The target was a response regulator receiver protein from Hyphomicrobiales.

Target sequence: MNHPKTVAIVDDDMRLLESLRELLESVGYEVLTYPSGRHLVRSDGVARMDCLITDIGMPRLDGFALERLVGERRPEVPVFLITGRHELAEGRVVGDGMGHRIFRKPFDGQALLTAIDKALNNAERGNG

Starting binder sequence: MTPEERYRAAVREIKQLRVPYLIEAFNVFQAVPQRPGESEDARLARLVRALRKLLAEARRRAQ

Co-folded model of the target and the binder:
């Protein structure tokens, strides 16, 4: 693990985005931040990232659509979906962050860090 | 100081904390979303208040 993993974050709340970047950098990740899924898709970020964290409540390209696009281009990359809305549970959001890679705000940042580390280490150990 | 300047000052101090407090700071950001009808300046004031409380706690534990 002497090569840092790159985490891409997509969220239109720039205050939250800044805080999450600082947290991830503090534990050794390289971080790419984007205010929208379109910004990520237009960049080299999809090719560079080892993990994606995206808010699903964005108005234009939502996180489910972004997850599907990434799954087609980079199926090996774990994708974590974040939502601030309980009502999205009818639309496939499983609240409480139980390792279904969907996290409902507010969630414990430690739970997210643990899930990311587990997902990236499984790819390293478990035959990718 | 403007609300943005107070926010940046608080964030600058937060960045100096150990990882467990950075996790707590992230949890604060999630807990202080913009309310309906709330200005960005009003949201920043609520954020700064919560972050300053965290900073004060961190400093007490360092004593």
């Amino acid at each position: 693990m002497n090569h840092p993993k790159t985490v891409a974050i997509v969220d239109d709340d720039m205050r939250l985005l800044e805080s999450l970047r600082e947290l991830l950098e503090s534990v050794g990740y390289e971080v790419l931040t984007y205010p929208s899924g379109r910004h990520l898709v237009r960049s080299d970020g999809v090719a560079r990232m080892d993990c994606l964290i995206t808010d699903i409540g964005m108005p234009r390209l939502d996180g489910f659509a972004l997850e599907r696009l990434v799954g087609e281009r980079r199926p090996e990359v774990p994708v974590f979906l974040i939502t601030g809305r309980h009502e999205l549970a009818e639309g496939r959001v499983v609240g409480d962050g139980m390792g279904h890679r969907i996290f409902r705000k507010p969630f414990d940042g430690q739970a997210l860090l643990t899930a990311i580390d587990k997902a990236l280490n499984n790819a390293e150990r478990g035959n990718g | 100081m403007t609300p943005e300047e107070r926010y940046r000052a608080a964030v600058r101090e937060i960045k100096q904390l150990r990882v467990p407090y950075l996790i707590e700071a992230f949890n604060v950001f999630q807990a202080v979303p913009q309310r309906p009808g709330e200005s960005e300046d009003a949201r920043l004031a609520r954020l700064v208040r919560a972050l300053r409380k965290l900073l004060a706690e961190a400093r007490r534990r360092a004593q």

All structures and binding outcomes here were predicted by computation, and none was measured in an assay.

The first design put methionine in place of the binder's Phe26, a second-helix residue that lay against the target's Leu16, Ser19, Leu20, Leu23, Phe107 and Gly109. Relative to the starting baseline, it was predicted to be a much poorer binder. Methionine lost Leu16 and Ser19, and the binder's Asn27 lost its hydrogen bond to the Gly109 backbone. A slim, flexible chain probably filled this mostly hydrophobic pocket less well than a ring.

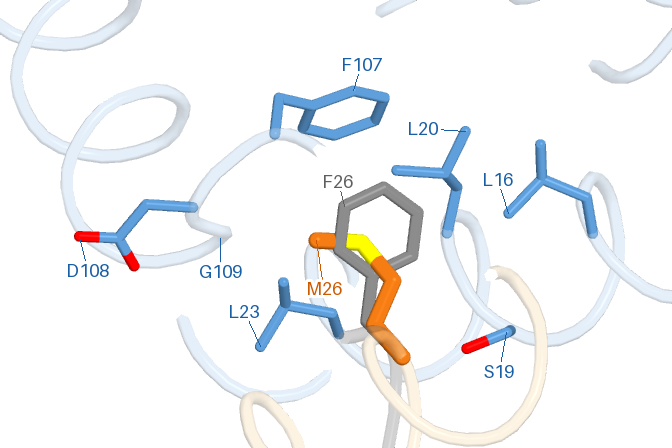
Methionine (new side chain, orange) in place of Phe26 (old, gray), with target residues (blue) including Leu16, Leu20, Leu23 and Phe107. In every panel, a dashed line is a polar contact in that particular model; a bond that most other predictions lack is treated as absent in the text.

Lysine was then tried in place of the same pocket-filling Phe26. Under this mutation, the modelled interaction was strongly disfavoured. The binder could not be placed reliably, plausibly because burying a charge among the target's leucines is costly.

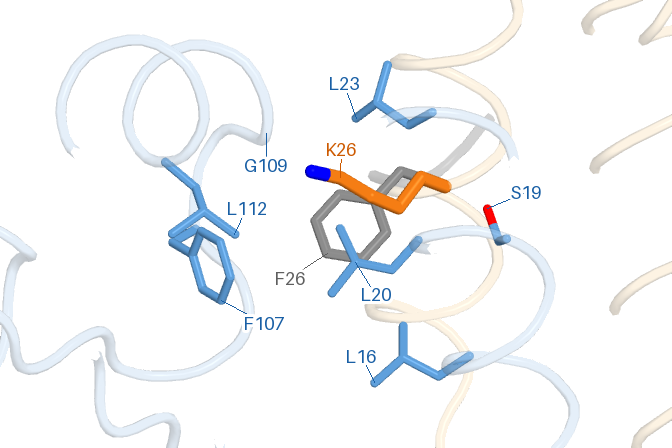
Lysine in place of Phe26, laid onto the baseline pose near the target's Leu16, Leu20, Leu23 and Phe107.

Glutamine went in place of Leu44, which rested against the target's Arg15 from the binder's third helix. This left a far weaker predicted binder. Glutamine hydrogen-bonded to Arg15, but that apparently did not replace nonpolar contact with the arginine's long side chain.

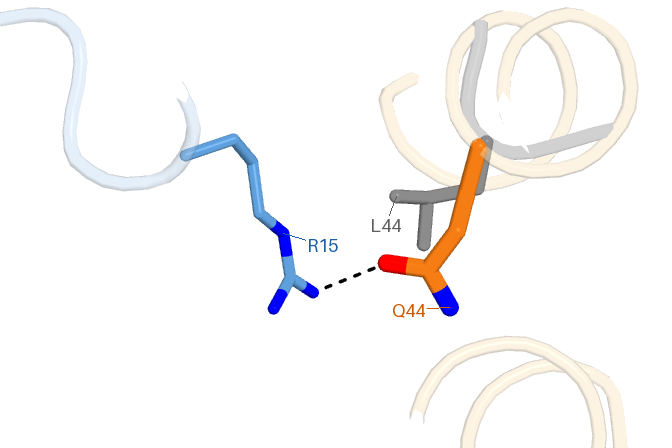
Glutamine in place of Leu44, with the target's Arg15.

The next design had aspartate in place of Glu4, a first-helix residue salt-bridged to the target's Arg15. The result was a predicted loss of affinity. The bridge survived, but the binder's Tyr7, Val19 and Arg43 lost contacts with the target's Arg15, Val27 and Asp13, respectively. The shorter acid may have reached its partner only by shifting the binder.

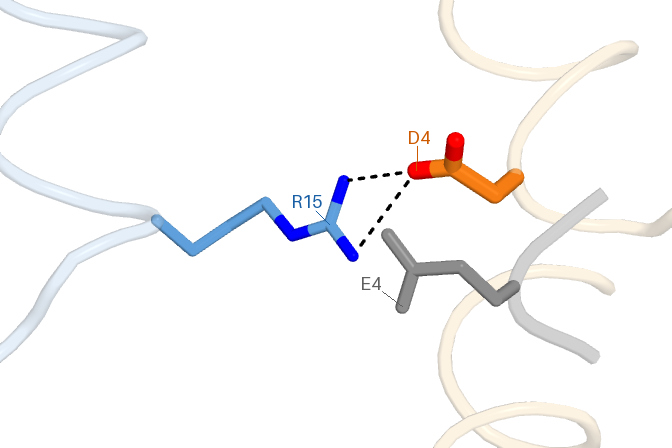
Aspartate in place of Glu4, with the target's Arg15.

Arginine was put in place of Gln34, a binder loop residue with no lasting target contact. The modelled grip was about as tight as before, and the mutation was not kept. Arginine formed salt bridges with the target's Asp12 and Asp13, whose benefit may have been offset by the cost of shedding water and restraining a flexible side chain.

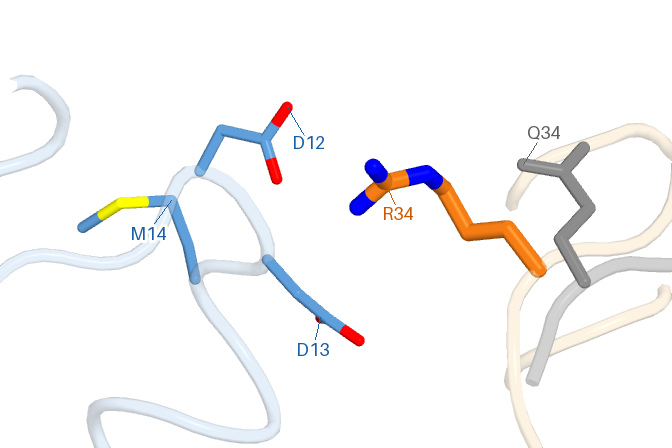
Arginine in place of Gln34, with the target's Asp12, Asp13 and Met14.

Another design carried arginine in place of Val11, which only grazed the target's Glu18 from the binder's first helix. The computed effect was favourable for binding, and this became the baseline. Arg11 lay against the target's Ser19, hydrogen-bonded to it and formed a salt bridge with Glu22. The binder's Lys15 gave up its own bridge to Glu22, and the Tyr7–Arg15 and Arg43–Asp13 binder–target contacts lapsed. A long, positive side chain evidently suited this acidic stretch of helix, much of which was beyond valine's reach.

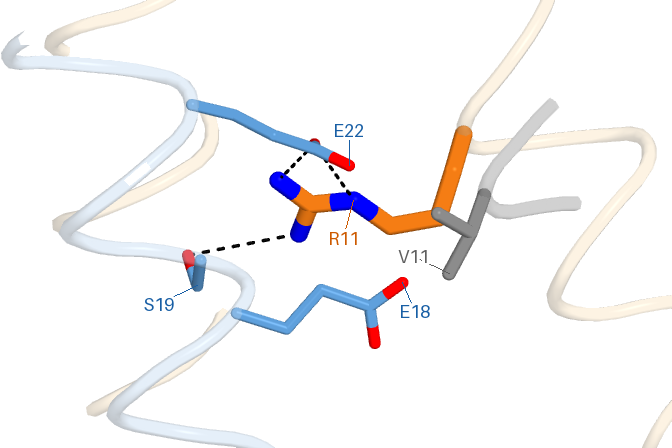
Arginine in place of Val11, with the target's Glu18, Ser19 and Glu22.

Glutamine was tested in place of the binder's Glu4, the salt-bridge partner of the target's Arg15. Against the new baseline, it made a much poorer predicted binder. Glutamine hardly met Arg15. Since it is nearly the same size as glutamate, the missing charge was the likely cause.

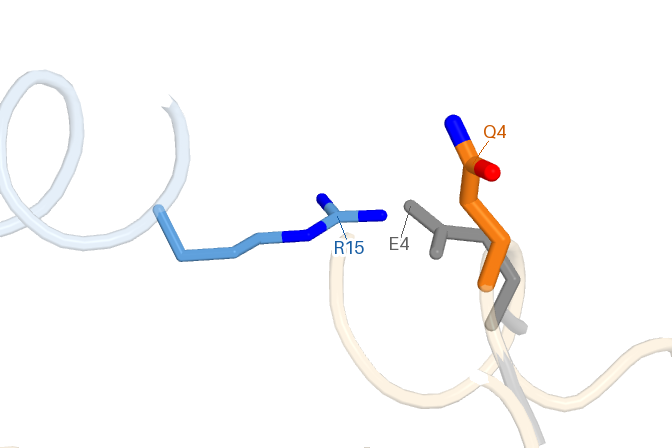
Glutamine in place of Glu4, with the target's Arg15.

Histidine went in place of the binder's second-helix Gln30, which touched the target's Pro106 and Phe107 and hydrogen-bonded to the Phe107 backbone. Interaction was predicted to be heavily disfavoured. Histidine kept these contacts and added the target's Leu16 and Lys105, so its own contacts did not explain the result. Elsewhere, the binder's Arg11 lost its hydrogen bond and Arg8 approached both the target's Glu18 and the like-charged Arg15, perhaps signs that the rigid ring had nudged the pose.

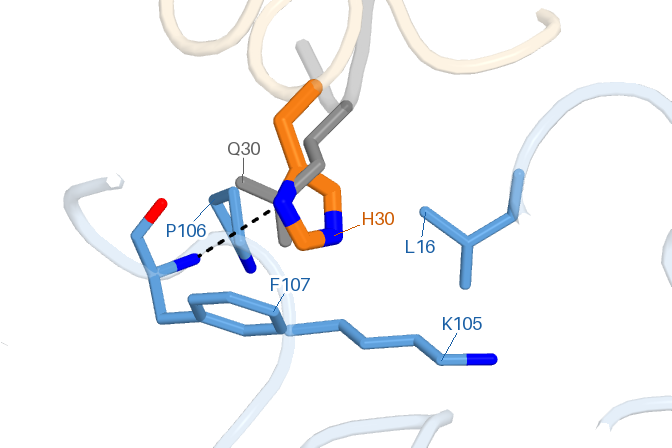
Histidine in place of Gln30, with the target's Leu16, Lys105, Pro106 and Phe107.

Serine was put in place of the binder's Asn27, which hydrogen-bonded to the target's Asp108 and the Gly109 backbone. This left a roughly equal predicted binder, and the baseline stood. Serine made no persistent contact, while the binder's Tyr7 and Arg43 regained theirs around the target's Arg15. Either those gains compensated or the asparagine's bonds were worth little.

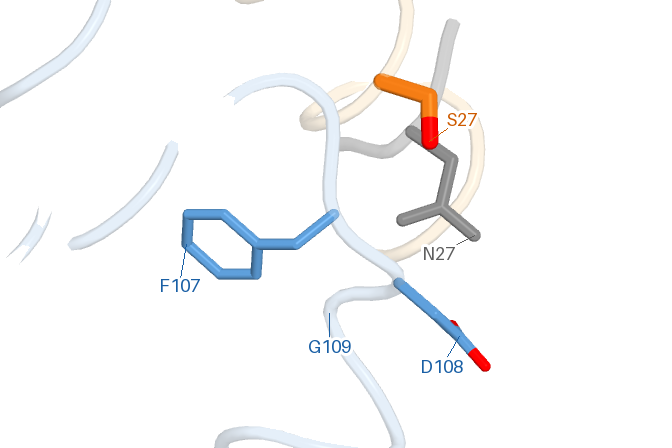
Serine in place of Asn27, with the target's Phe107, Asp108 and Gly109.

Serine was also tried in place of the binder's second-helix Ile23, which nestled among the target's Leu23, Gly109, Gln110 and Leu113. A large loss of affinity was predicted. Serine hydrogen-bonded to the Gln110 backbone but no longer reached Gly109 or Leu113, probably leaving hydrophobic surface poorly covered.

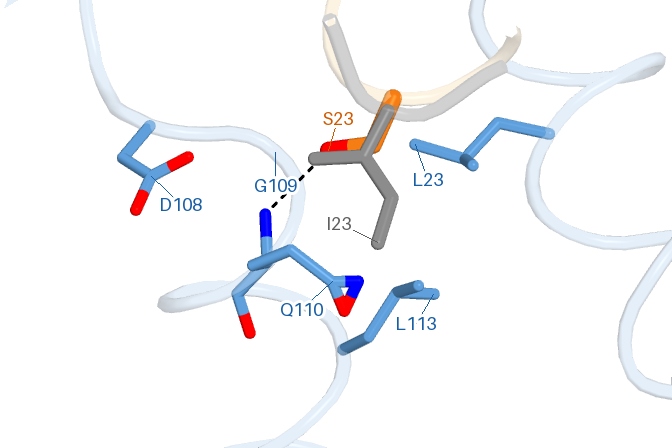
Serine in place of Ile23, with the target's Leu23, Gly109, Gln110 and Leu113.

The next mutation was tyrosine in place of the binder's Phe29, whose ring lay along the target's Arg15, Leu16 and Ser19. The predicted grip was no tighter or looser, and phenylalanine stayed. Tyrosine held on to Arg15 and Leu16 and exchanged Ser19 for contact and a hydrogen bond with Asp13, apparently an even trade.

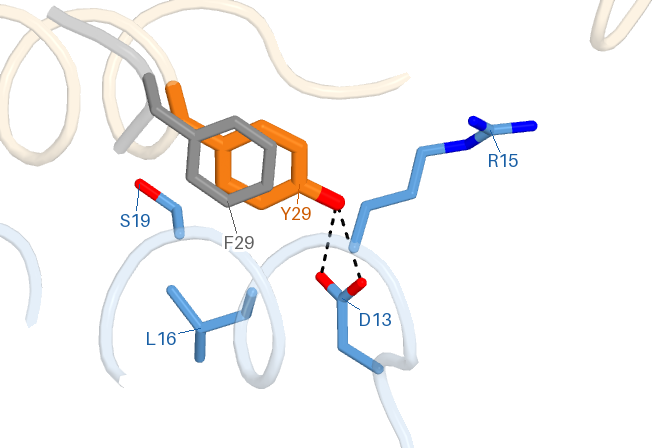
Tyrosine in place of Phe29, with the target's Asp13, Arg15, Leu16 and Ser19.

Glutamine went in place of the binder's first-helix Arg8, which had no consistent target contact in the baseline. The modelled effect on binding was unfavourable. Glutamine only brushed the target's Arg15, and the binder's Arg11 lost its hydrogen bond while Tyr7 and Arg43 gained contacts. These shifts gave no clear explanation, though Arg8 may have offered some attraction to the target's Glu18.

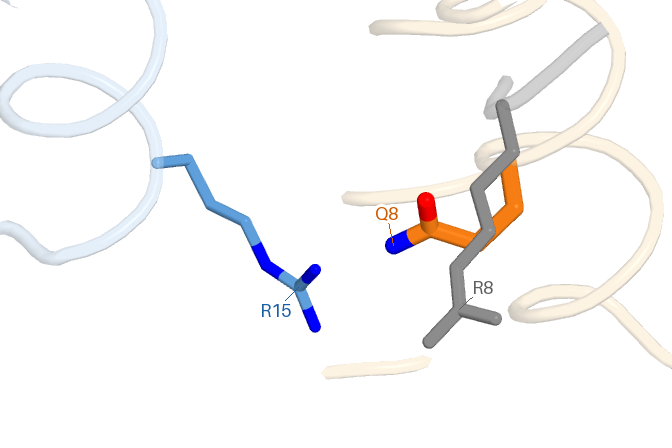
Glutamine in place of Arg8, with the target's Arg15.

Arginine was put in place of Leu55, a third-helix binder residue with no regular target contact. Relative to the baseline, this made a poorer predicted binder. Arginine did not engage the target either, so the effect was presumably indirect, perhaps through the packing of the binder's own helices. The binder's Val19 left the target's Val27, and Arg8 came near Arg15 and Glu18.

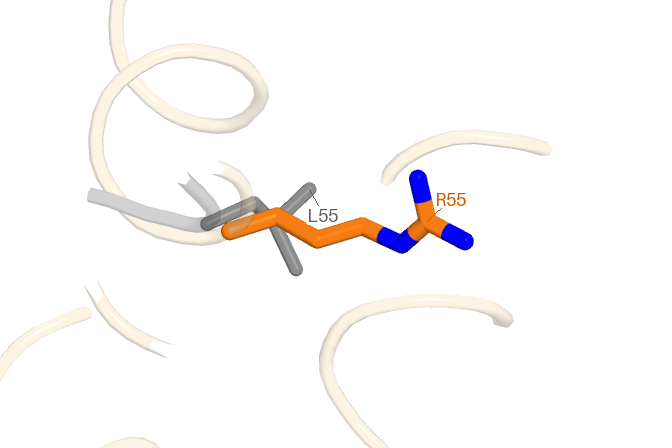
Arginine in place of Leu55, with no target residue near enough to draw.

Valine was tested in place of the binder's Phe26, the ring in the target's hydrophobic pocket. The computed interaction was disfavoured. Valine touched the target's Ser19, Leu20, Leu23 and Phe107 and made a backbone hydrogen bond with Ser19. It missed Leu16 and Gly109, and the binder's Asn27 lost its hydrogen bonds, suggesting an underfilled pocket and a shifted helix.

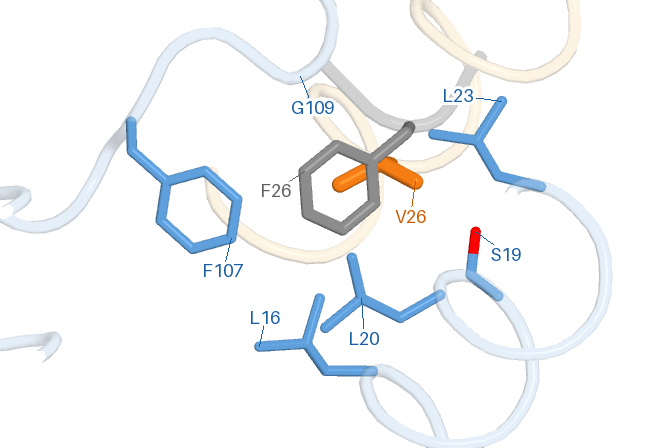
Valine in place of Phe26, with the target's Leu16, Ser19, Leu20, Leu23, Phe107 and Gly109.

Phenylalanine went in place of the binder's Glu4, the acid paired with the target's Arg15. It left the binder far weaker in the prediction. The ring settled against Arg15 but could not form a salt bridge. Together with the aspartate and glutamine designs, this suggested that charge mattered most here and length second.

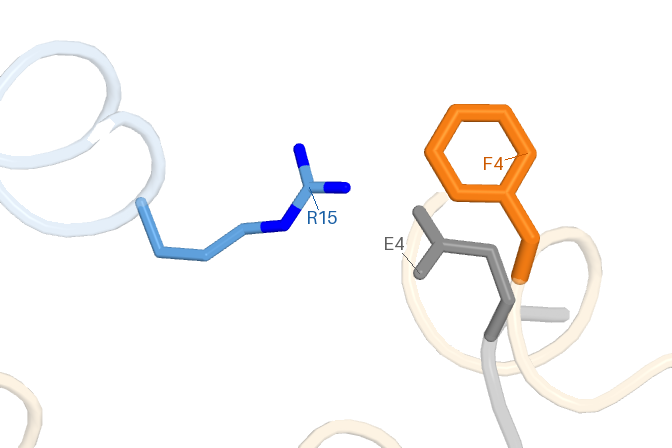
Phenylalanine in place of Glu4, with the target's Arg15.

The following design had tryptophan in place of the binder's Arg11, which engaged the target's Ser19 and Glu22. Predicted affinity fell. Tryptophan touched both residues without the hydrogen bond or salt bridge, and the binder's Lys15 resumed pairing with Glu22. Bulk alone seemed a poor substitute for charge on this polar surface.

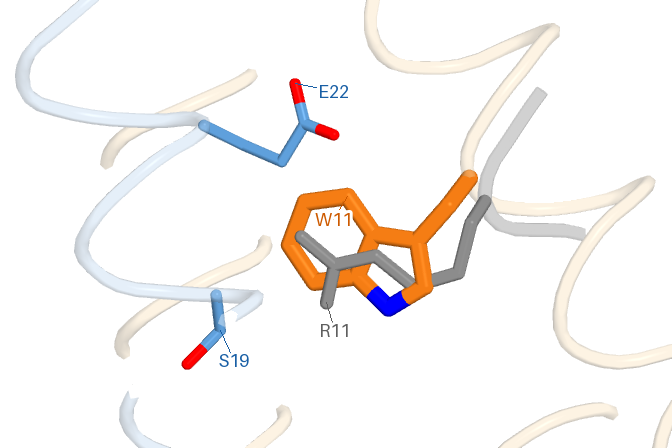
Tryptophan in place of Arg11, with the target's Ser19 and Glu22.

Glutamine was put in place of the binder's second-helix Leu22, which skimmed the target's Glu22, Leu23 and Ser26. The modelled grip was tighter than before, and this design became the baseline. Gln22 rested against Ser26, although the binder's Arg11 lost its hydrogen bond to Ser19 and Val19 left the target's Val27. The contacts did not fully explain the gain, but an amide may have suited this polar rim better than a loosely engaged leucine.

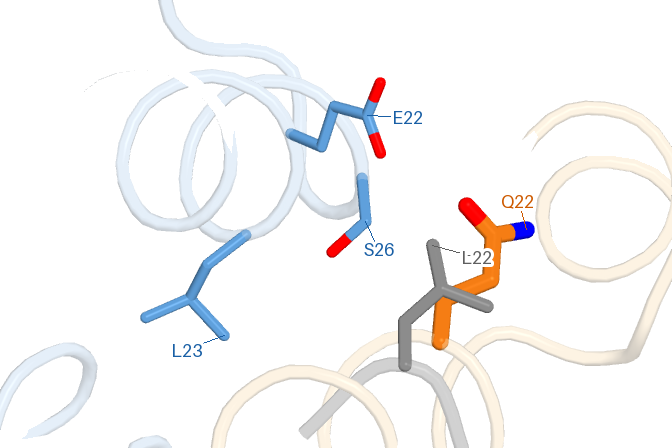
Glutamine in place of Leu22, with the target's Glu22, Leu23 and Ser26.

On that baseline, leucine went in place of the binder's Phe26, which still spanned the pocket from the target's Leu16 to Gly109. The predicted effect was strongly unfavourable. Like valine, leucine reached Ser19, Leu20, Leu23 and Phe107 but neither Leu16 nor Gly109. Its drop was steeper than valine's, though from a different baseline, so size alone did not order the outcomes. The flat ring's shape probably mattered.

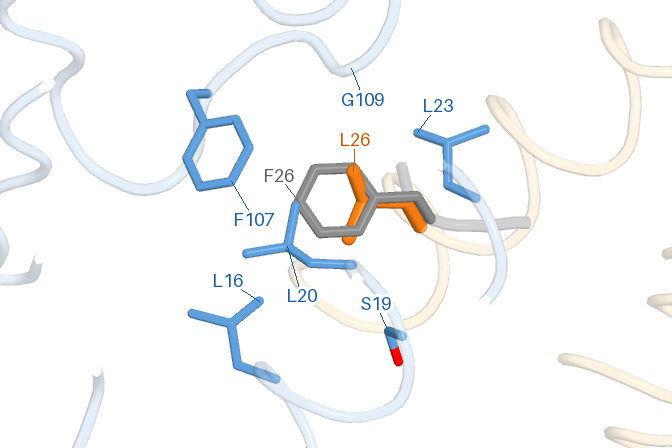
Leucine in place of Phe26, with the target's Leu16, Ser19, Leu20, Leu23, Phe107 and Gly109.

Serine was tried in place of the binder's pocket residue Phe26 as well. Relative to the baseline, it was computed to be a much poorer binder. No dependable binding arrangement emerged, probably because a small polar side chain left the pocket empty.

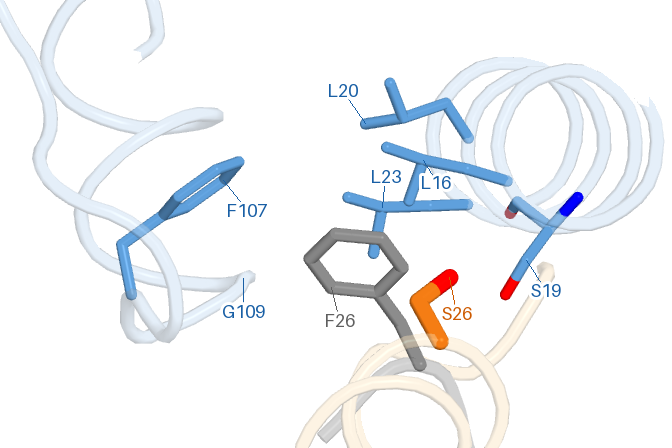
Serine in place of Phe26, laid onto the baseline pose near the target's Leu16, Leu20, Leu23 and Phe107.

The best design overall carried arginine in place of Val11 and glutamine in place of Leu22. It was predicted to bind far better than the start, with a confidently modelled interface.

Final binder sequence: MTPEERYRAARREIKQLRVPYQIEAFNVFQAVPQRPGESEDARLARLVRALRKLLAEARRRAQ

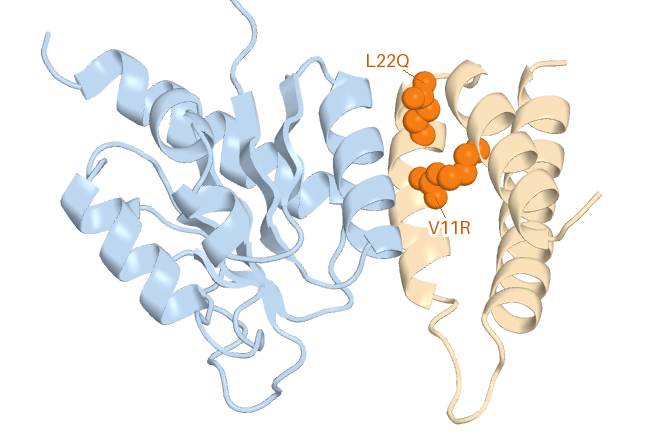
The final complex, with the target pale blue, the binder pale orange and the side chains that differ from the start as orange spheres.

The predictions favoured a binder that covered the target's hydrophobic patch with Phe26 and Ile23, and that flanked the target's Arg15 with the long acid Glu4 and the nonpolar Leu44. Around this core they preferred arginine at binder position 11 facing the target's Glu22, glutamine at 22 beside Ser26, and glutamine over histidine at 30 against the Phe107 backbone. Binder position 29 accepted either phenylalanine or tyrosine, while 27 and 34 each tolerated the substitution tried. The models argued against giving up the ring at 26, shortening or neutralising Glu4, and trading nonpolar contact at 23 or 44 for a hydrogen bond. They also favoured keeping the binder's Arg8 and Leu55, even though neither had a steady target contact when it was mutated.